User: The target is a carrier domain-containing protein, or possibly one domain of it, and the binder is an antibody Fv. How does the starting design sit on it?

Target: MTNEEKIAILEEMLELENGTLSEATELLAIEEYDSMAKLSLIVTSDEEFGKKLSGEQIRTFKTVGDILSFWG

Starting design: VH: EVQLVQSGAEVKKPGESLKISCKGSGYSLTNYSIGWVRQMPGKGLEWMGIINIDVSIIRYSPSFQGQVTISADKSITTAYLQWSSLKASDTAMYYCARPSEESDILGGYWGQGTLVTVSS VL: DIVMTQTPLSSPVTLGQPASISCRSSQSLTGRVGIRKLSWLQQRPGQPPRLLIYKASNRASGVPDRFSGSGAGTDFTLKISRVEAEDVGVYYCMQSSTVLYTFGGGTKVEIK

Backbone model:
């Protein structure tokens, strides 16, 4: 899965328009990235990528790129 | 083999409180997401909400928001569903569910169910 | 909430004959990268639900190959190629496009 496809999954999850996010986008700058979005991220990581995302790992993410790197 | 073991059947009166449990056992559990599902007698399945036990983040389906409380205790890998004041309409089978390792979707693995009967 | 509509409500079938169950969603379950977020569950009498099919067409472990899923967008189908006595029960479609899943109303498969 390409990084463009991963970004599209994240945009869909956050209900953002295509092209809103880039790898460099800071998560703190995304208003939609709240506690409910973090729950969605955990579920999406498991269901789509088979990756078990912990609360500790979520706290380390600073950019969209950090999420994409976790997804691999 | 990973199992979800739910607490036993309950017979209650309207106005009483109740807390039922869903405990993981026999582990290769690597995901702490637990969903709760209601099935009223003779009816279909209704999604109530999800909790991730690790981060204690909860999302309720709209029709259940404010009607029940979902909670968890990570130290014993247990999720809870509770009512402060039961109604006769709460009579139902309640299931918990989690992702299986294969499918990774919530609903890949189910508990045995807890029958709650609230008689008026 | 995404509304899931199943047809038929009841499917009486002669042993060894096929059954086909339809599920329609109020919005597309095919995501922006083509992943189809639709599952099928089986509930045998007196038992909890069991996952049969996930991501529209993937059989879960231990599910016989007489079960197949297909579809995309808003229209999905579960087929049982040859119904056996053990297939009696209620079948539900379930969407996972959001963290709040919704179910179809169920289809009862029974032997006539």
């Amino acid at each position: 899965m390409t990084n463009e496809e991963k970004i599209a999954i994240l945009e869909e999850m956050l209900e953002l328009e295509n092209g809103t996010l880039s790898e460099a986008t800071e998560l703190l700058a995304i208003e939609e990235y709240d506690s409910m979005a973090k729950l969605s991220l955990i579920v999406t990581s498991d269901e789509e990528f088979g990756k078990k995302l912990s609360g500790e790992q979520i706290r380390t993410f600073k950019t969209v790129g950090d999420i994409l790197s976790f997804w691999g | 083999e990973v199992q979800l073991v739910q607490s036993g059947a309950e017979v209650k009166k309207p106005g009483e409180s109740l807390k039922i449990s869903c405990k993981g056992s026999g582990y290769s559990l690597t995901n702490y997401s637990i969903g709760w599902v209601r099935q009223m007698p003779g009816k279909g399945l209704e999604w109530m909400g999800i909790i991730n036990i690790d981060v204690s983040i909860i999302r309720y389906s709209p029709s259940f928001q404010g009607q029940v409380t979902i909670s968890a205790d990570k130290s014993i890998t247990t999720a809870y569903l509770q009512w402060s004041s039961l109604k006769a309409s709460d009579t139902a089978m309640y299931y918990c569910a989690r992702p299986s390792e294969e499918s990774d979707i919530l609903g890949g693995y189910w508990g045995q169910g807890t029958l709650v009967t609230v008689s008026s | 909430d995404i509304v899931m509509t199943q047809t038929p409500l009841s499917s009486p079938v002669t042993l060894g004959q096929p059954a086909s169950i339809s599920c329609r969603s109020s919005q597309s379950l095919t995501g922006r990268v083509g992943i189809r977020k639709l599952s099928w569950l089986q509930q045998r009498p007196g038992q909890p639900p069991r996952l049969l099919i996930y991501k529209a067409s993937n059989r879960a472990s231990g599910v016989p190959d007489r079960f197949s899923g297909s579809g995309a967008g808003t229209d999905f189908t579960l087929k049982i190629s040859r119904v056996e006595a053990e297939d009696v029960g209620v079948y539900y479609c379930m969407q996972s496009s959001t963290v709040l899943y919704t179910f179809g109303g169920g289809t009862k498969v029974e032997i006539k």

Advisor: All the structures and binding effects I describe are computed, not measured. H: and L: mark the antibody's heavy and light chains, target residues have no prefix, and numbering runs sequentially along each chain.

CDR-H2 lies against the target's helical S35, M36, L39 and I42, and H:D54 hydrogen bonds to the backbone of G55. CDR-H3 meets D46, E47 and K52. CDR-L1 reaches E5, I9, E12 and the loop at L16 and N18, while CDR-L3 touches S40, V43 and E47. L:K37 and L:K55 form salt bridges with E48.

User: Would H:D104H with L:G31N bind any differently from the start?

Advisor: Yes, it is predicted to bind more strongly, and it becomes the current lead. H:D104 pairs with K52 but puts a negative charge beside D46. Histidine gives up that salt bridge and hydrogen bonds to D46, plausibly relieving repulsion. L:N31, like the glycine, only grazes E12. Elsewhere, L:K37 gains a salt bridge with E47, while L:I35 and L:K55 lose their contacts. The histidine has the clearer rationale, but the two effects cannot be separated.

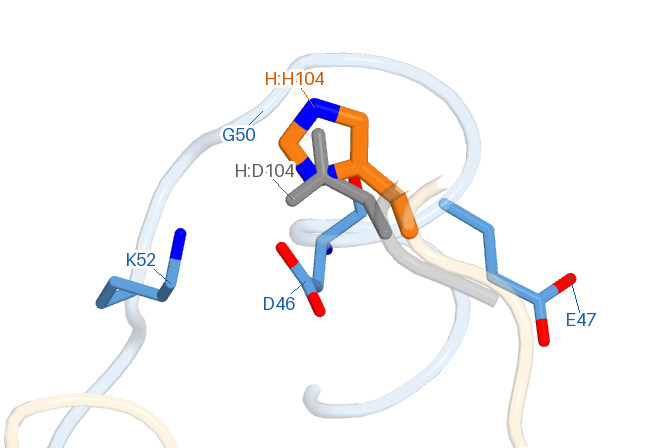
H:D104H, with the old side chain in gray, the new one in orange, and target residues D46, E47, G50 and K52 in blue. Dashes in these pictures mark polar contacts in a single prediction; some don't hold up in repeat predictions, and the text doesn't count them.

User: Should L:N31K with L:R32K be considered a gain-of-binding design?

Advisor: No, it is predicted to lose binding against the current lead. L:K31 rests against E12, and L:K32 keeps the arginine's hydrogen bonds to E12 and N18, but the bond to the L16 backbone goes. Arginine's broad guanidinium group may span this loop better than lysine's single amine.

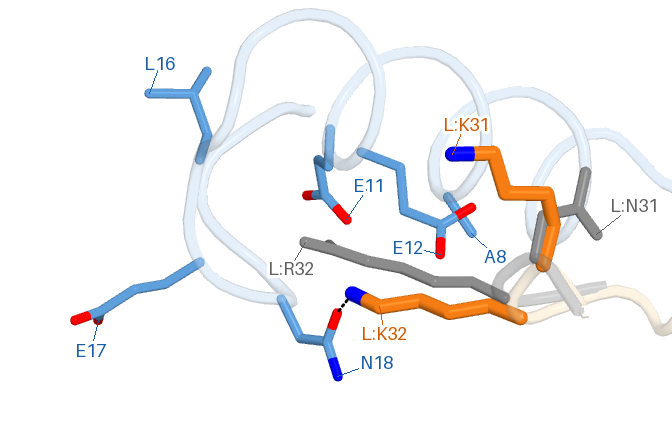
L:R32K and L:N31K beside target residues E12, L16 and N18.

User: If H:D54I and L:Y101F were made, would you call the result stronger or weaker?

Advisor: Weaker than the current lead, by prediction. Isoleucine cannot make the aspartate's hydrogen bond to the G55 backbone. Phenylalanine lacks the hydroxyl that links L:Y101 to E47 and merely brushes V43. Either loss could outweigh the light chain's new contacts at E47 and E48.

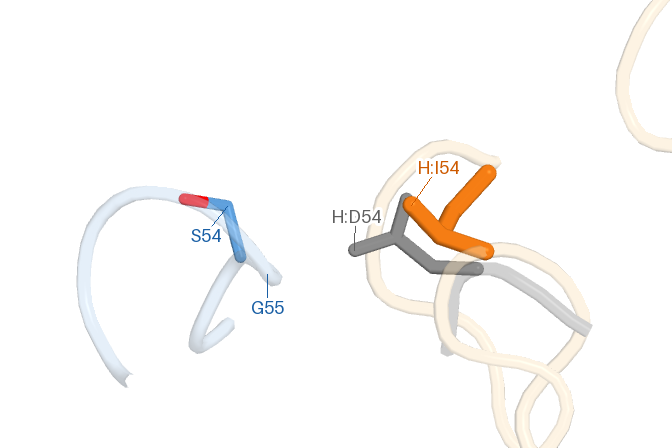
H:D54I near target residues S54 and G55.

User: Assuming a design with L:S97F and L:V99I were built, would it beat the current lead?

Advisor: Most likely, yes. It is predicted to bind better, so both mutations join the current lead. L:S97 has no consistent contact, whereas phenylalanine lies against E12. Isoleucine keeps the valine's contacts with L39 and V43 and also reaches S40. L:R32 gains a salt bridge with E12, and H:T30 meets K52. The larger side chains seem to fill spare room, though either could account for the gain.

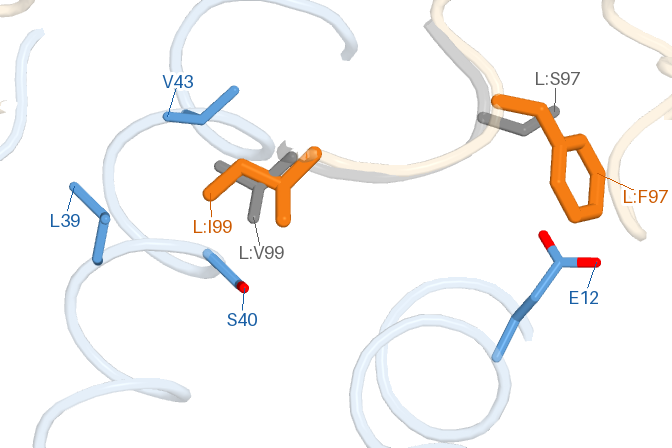
L:V99I and L:S97F with target residues E12, L39, S40 and V43.

User: Would H:N52V with L:F97W change binding?

Advisor: Yes, predicted binding is far weaker. In the current lead, H:N52 sits against I42 and L:F97 against E12. The mutated antibody cannot be placed reliably on the target, so there are no new contacts to explain the drop.

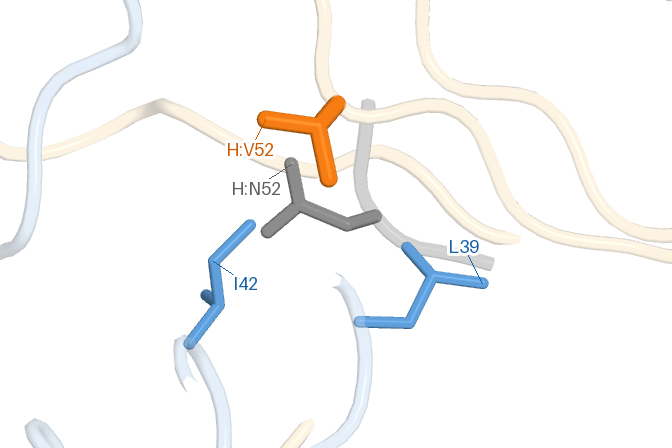
H:N52V beside target residues L39 and I42.

User: Does L:N31H with L:K37N count as a gain in binding?

Advisor: No, it is a computed loss. Histidine hydrogen bonds to E12, which the asparagine hardly reaches. However, L:N37 has only a hydrogen bond to E48, where lysine forms salt bridges with E47 and E48. L:R32 also rearranges, and L:F97 leaves E12. Removing a positive charge beside the glutamates is a plausible cause.

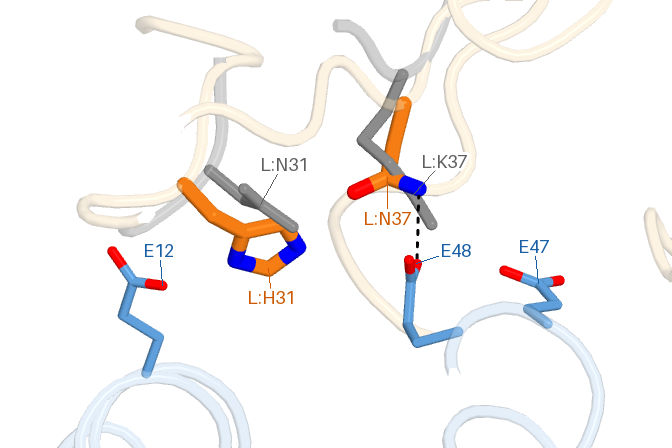
L:K37N and L:N31H with target residues E12, E47 and E48.

User: Would H:D54L alone make a stronger or weaker binder?

Advisor: A far weaker one, in the prediction. Leucine loses the hydrogen bond to the G55 backbone and finds no lasting contact of its own. H:T30 and H:N31 also leave K52, although H:Y32 meets it. This mutation isolates the position, and it suggests that the short, polar aspartate helps seat the heavy chain.

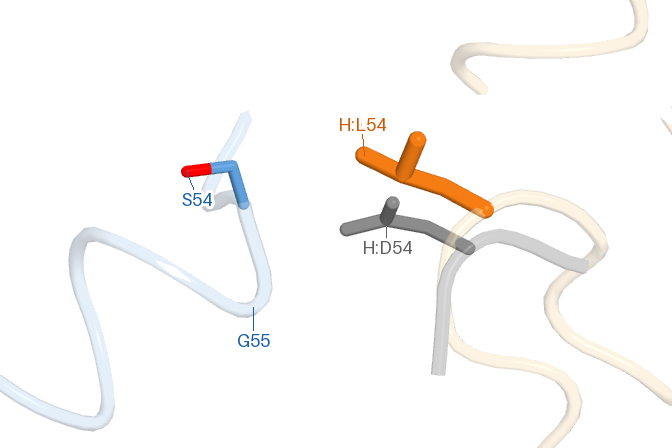
H:D54L near target residues S54 and G55.

User: If L:F97Y with L:I99E were built, would it outdo the current lead?

Advisor: Probably not; it is expected to fall short. Tyrosine stays against E12 and adds a hydrogen bond, but L:R32 loses its salt bridge there. Glutamate hydrogen bonds to S40 while giving up the isoleucine's contacts with L39 and V43. The new polar bonds may not repay that lost hydrophobic packing.

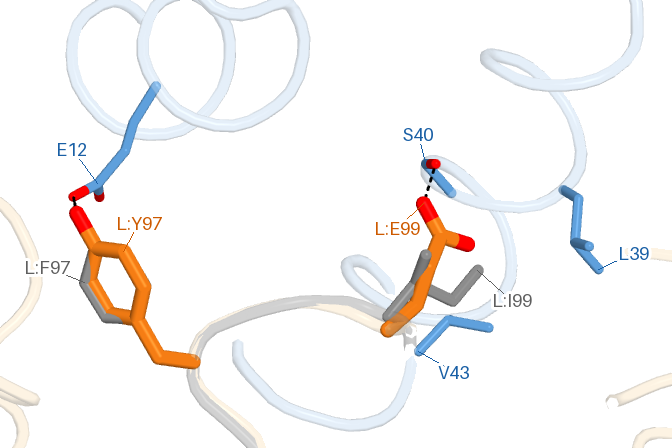
L:I99E and L:F97Y with target residues E12, L39, S40 and V43.

User: Would H:T30W with L:F97R bind any differently from the current lead?

Advisor: Yes, more weakly, as modelled. Tryptophan loses the threonine's contact with K52, which H:Y32 takes up. Arginine replaces the phenylalanine's packing with a salt bridge to E12, but L:R32 loses its own bridge to that residue. The two arginines may be competing for one carboxylate.

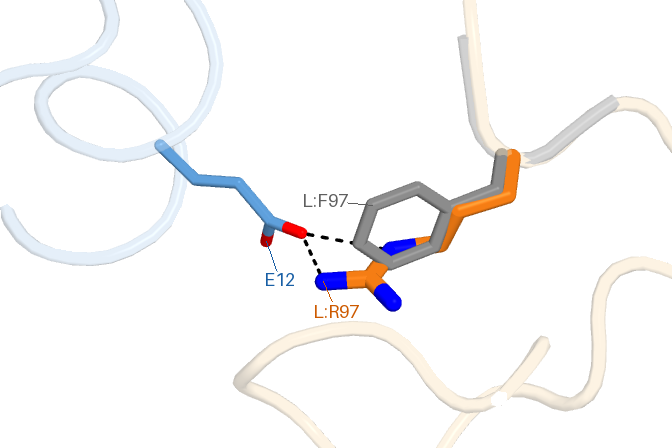
L:F97R beside target residue E12.

User: Should L:V33S be considered a gain-of-binding mutation?

Advisor: No, it brings a large predicted loss. Valine lies against E5 and I9. Serine keeps I9 and hydrogen bonds to E48, as L:N31 now does, but it loses E5. The bond from L:R32 to the L16 backbone and the contact between H:N31 and K52 also go. The valine's nonpolar bulk may hold CDR-L1 in place against this helix.

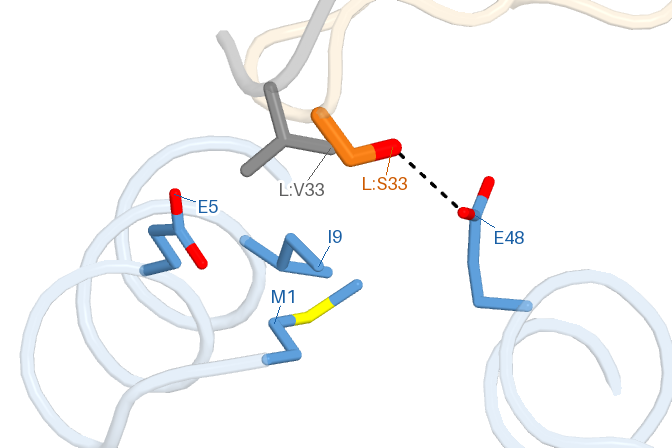
L:V33S among target residues M1, E5, I9 and E48.

User: With H:N52S and H:I105Q, is the result stronger or weaker?

Advisor: It is predicted to be much weaker. In the current lead, H:N52 touches I42 and H:I105 lies along E47. This design has no dependable modelled arrangement on the target, so the cause, and each mutation's share in it, remain unclear.

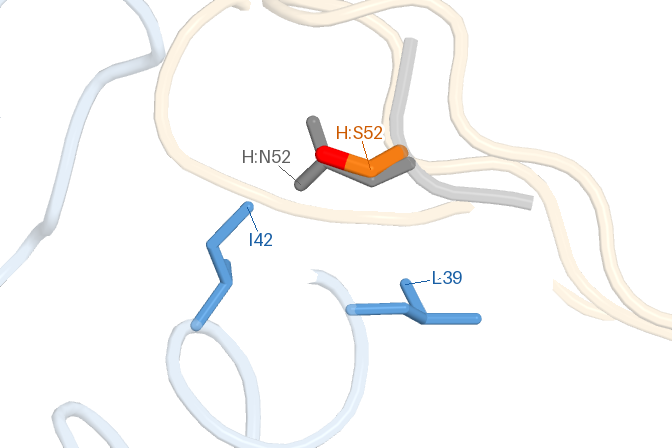
H:N52S laid onto the earlier design's pose, with target residues L39 and I42.

User: Assuming H:I50F with L:Y101A were built, would it beat the current lead?

Advisor: Probably not; the prediction leans toward weaker binding, with some doubt. Phenylalanine settles against L39 and V43, which H:I50 only skims. Alanine loses the tyrosine's hydrogen bond to E47, although L:S96 forms one instead. The added packing may not quite make up for removing the tyrosine.

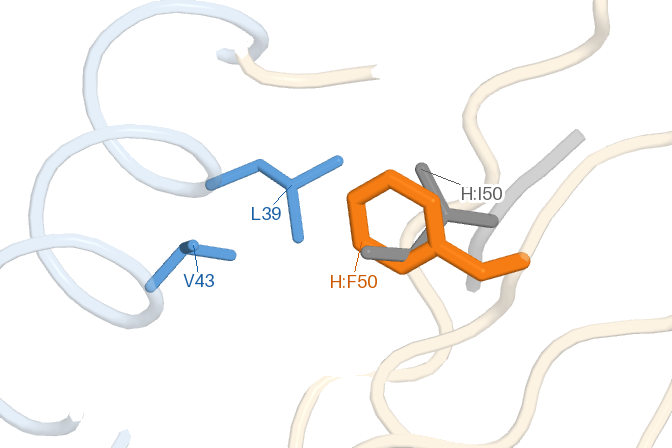
H:I50F beside target residues L39 and V43.

User: Would L:Y101R alone make any difference to binding?

Advisor: Yes, predicted binding is far stronger, and this design becomes the current lead. The tyrosine's hydrogen bond to E47 gives way to a salt bridge. The H:L106 backbone also bonds to E47, H:I50 meets L39 and H:H104 meets G50, while H:T30 leaves K52. Here the credit belongs to one mutation, probably because a long, positive side chain complements E47 better than a neutral one.

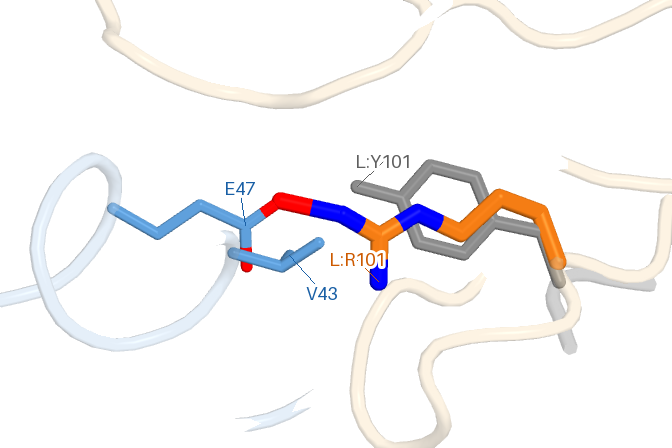
L:Y101R with target residues V43 and E47.

User: Is H:D54Q with L:I99R a gain-of-binding design?

Advisor: No, computed binding falls sharply from the current lead. Glutamine keeps a hydrogen bond to the G55 backbone and also touches S54. Arginine bonds to S40 and the M13 backbone but abandons L39 and V43, and H:I50 loses L39 too. Uncovering that hydrophobic patch may be costly, as with L:I99E, though glutamine could also be a poor substitute for aspartate.

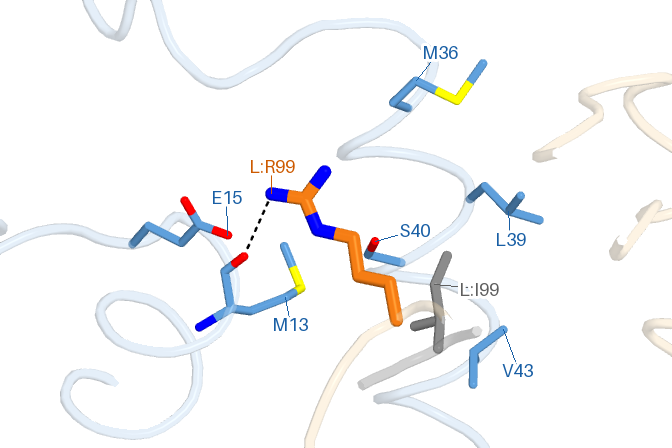
L:I99R among target residues M13, L39, S40 and V43.

User: If H:S33I and H:D54T were made, would the binder be stronger or weaker?

Advisor: Weaker, according to the prediction. Isoleucine presses against I42 and V43, which the serine scarcely reaches, but H:N52 and H:V55 lose I42, and H:I50 loses L39. Threonine drops the aspartate's bond to G55. The isoleucine may be displacing its neighbors, and the missing bond may add to the cost.

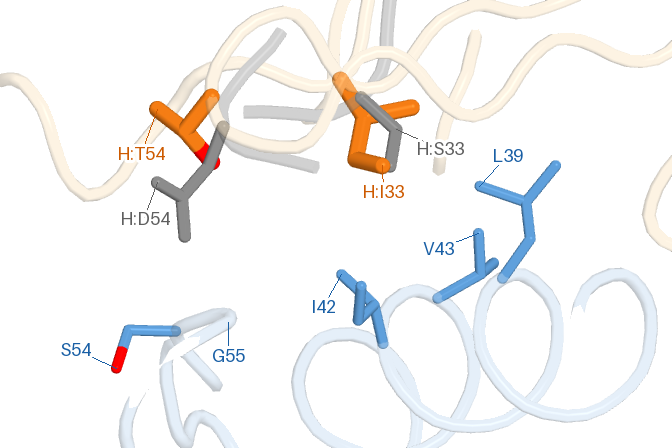
H:S33I and H:D54T with target residues L39, I42, V43 and G55.

User: Which design comes out best overall?

Advisor: The one carrying H:D104H, L:G31N, L:S97F, L:V99I and L:Y101R. It is predicted to bind far better than the start, with a confidently modelled interface.

Final design: VH: EVQLVQSGAEVKKPGESLKISCKGSGYSLTNYSIGWVRQMPGKGLEWMGIINIDVSIIRYSPSFQGQVTISADKSITTAYLQWSSLKASDTAMYYCARPSEESHILGGYWGQGTLVTVSS VL: DIVMTQTPLSSPVTLGQPASISCRSSQSLTNRVGIRKLSWLQQRPGQPPRLLIYKASNRASGVPDRFSGSGAGTDFTLKISRVEAEDVGVYYCMQSFTILRTFGGGTKVEIK

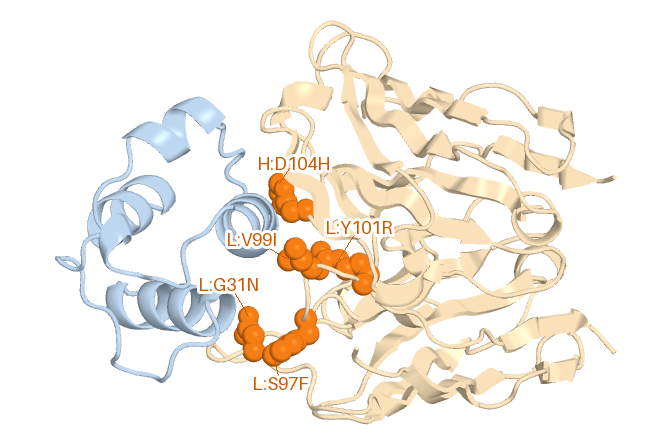
The whole final complex, with the target in pale blue, the binder in pale orange, and side chains that differ from the start as orange spheres.

User: What does this target want from a binder?

Advisor: The predictions favor positive charges and hydrogen bond donors facing the acidic D46, E47 and E48. Arginine at L:101 has the clearest support, alongside lysine at L:37 and histidine at H:104. They also favor nonpolar packing, with valine at L:33 against E5 and I9, and isoleucine at L:99 over L39 and V43. Around E12, the preferred pairing is arginine at L:32 and phenylalanine at L:97. Aspartate at H:54, bonded to the G55 backbone, is worth keeping, since every design that replaces it fares worse.

The predictions disfavor a hydrophobic residue at H:54 and serine at L:33. More tentatively, because these mutations come paired with others, they argue against either charge at L:99, removing the charge at L:37, and replacing H:N52 beside I42. An extra hydrogen bond seems a poor trade when it costs existing packing or a salt bridge.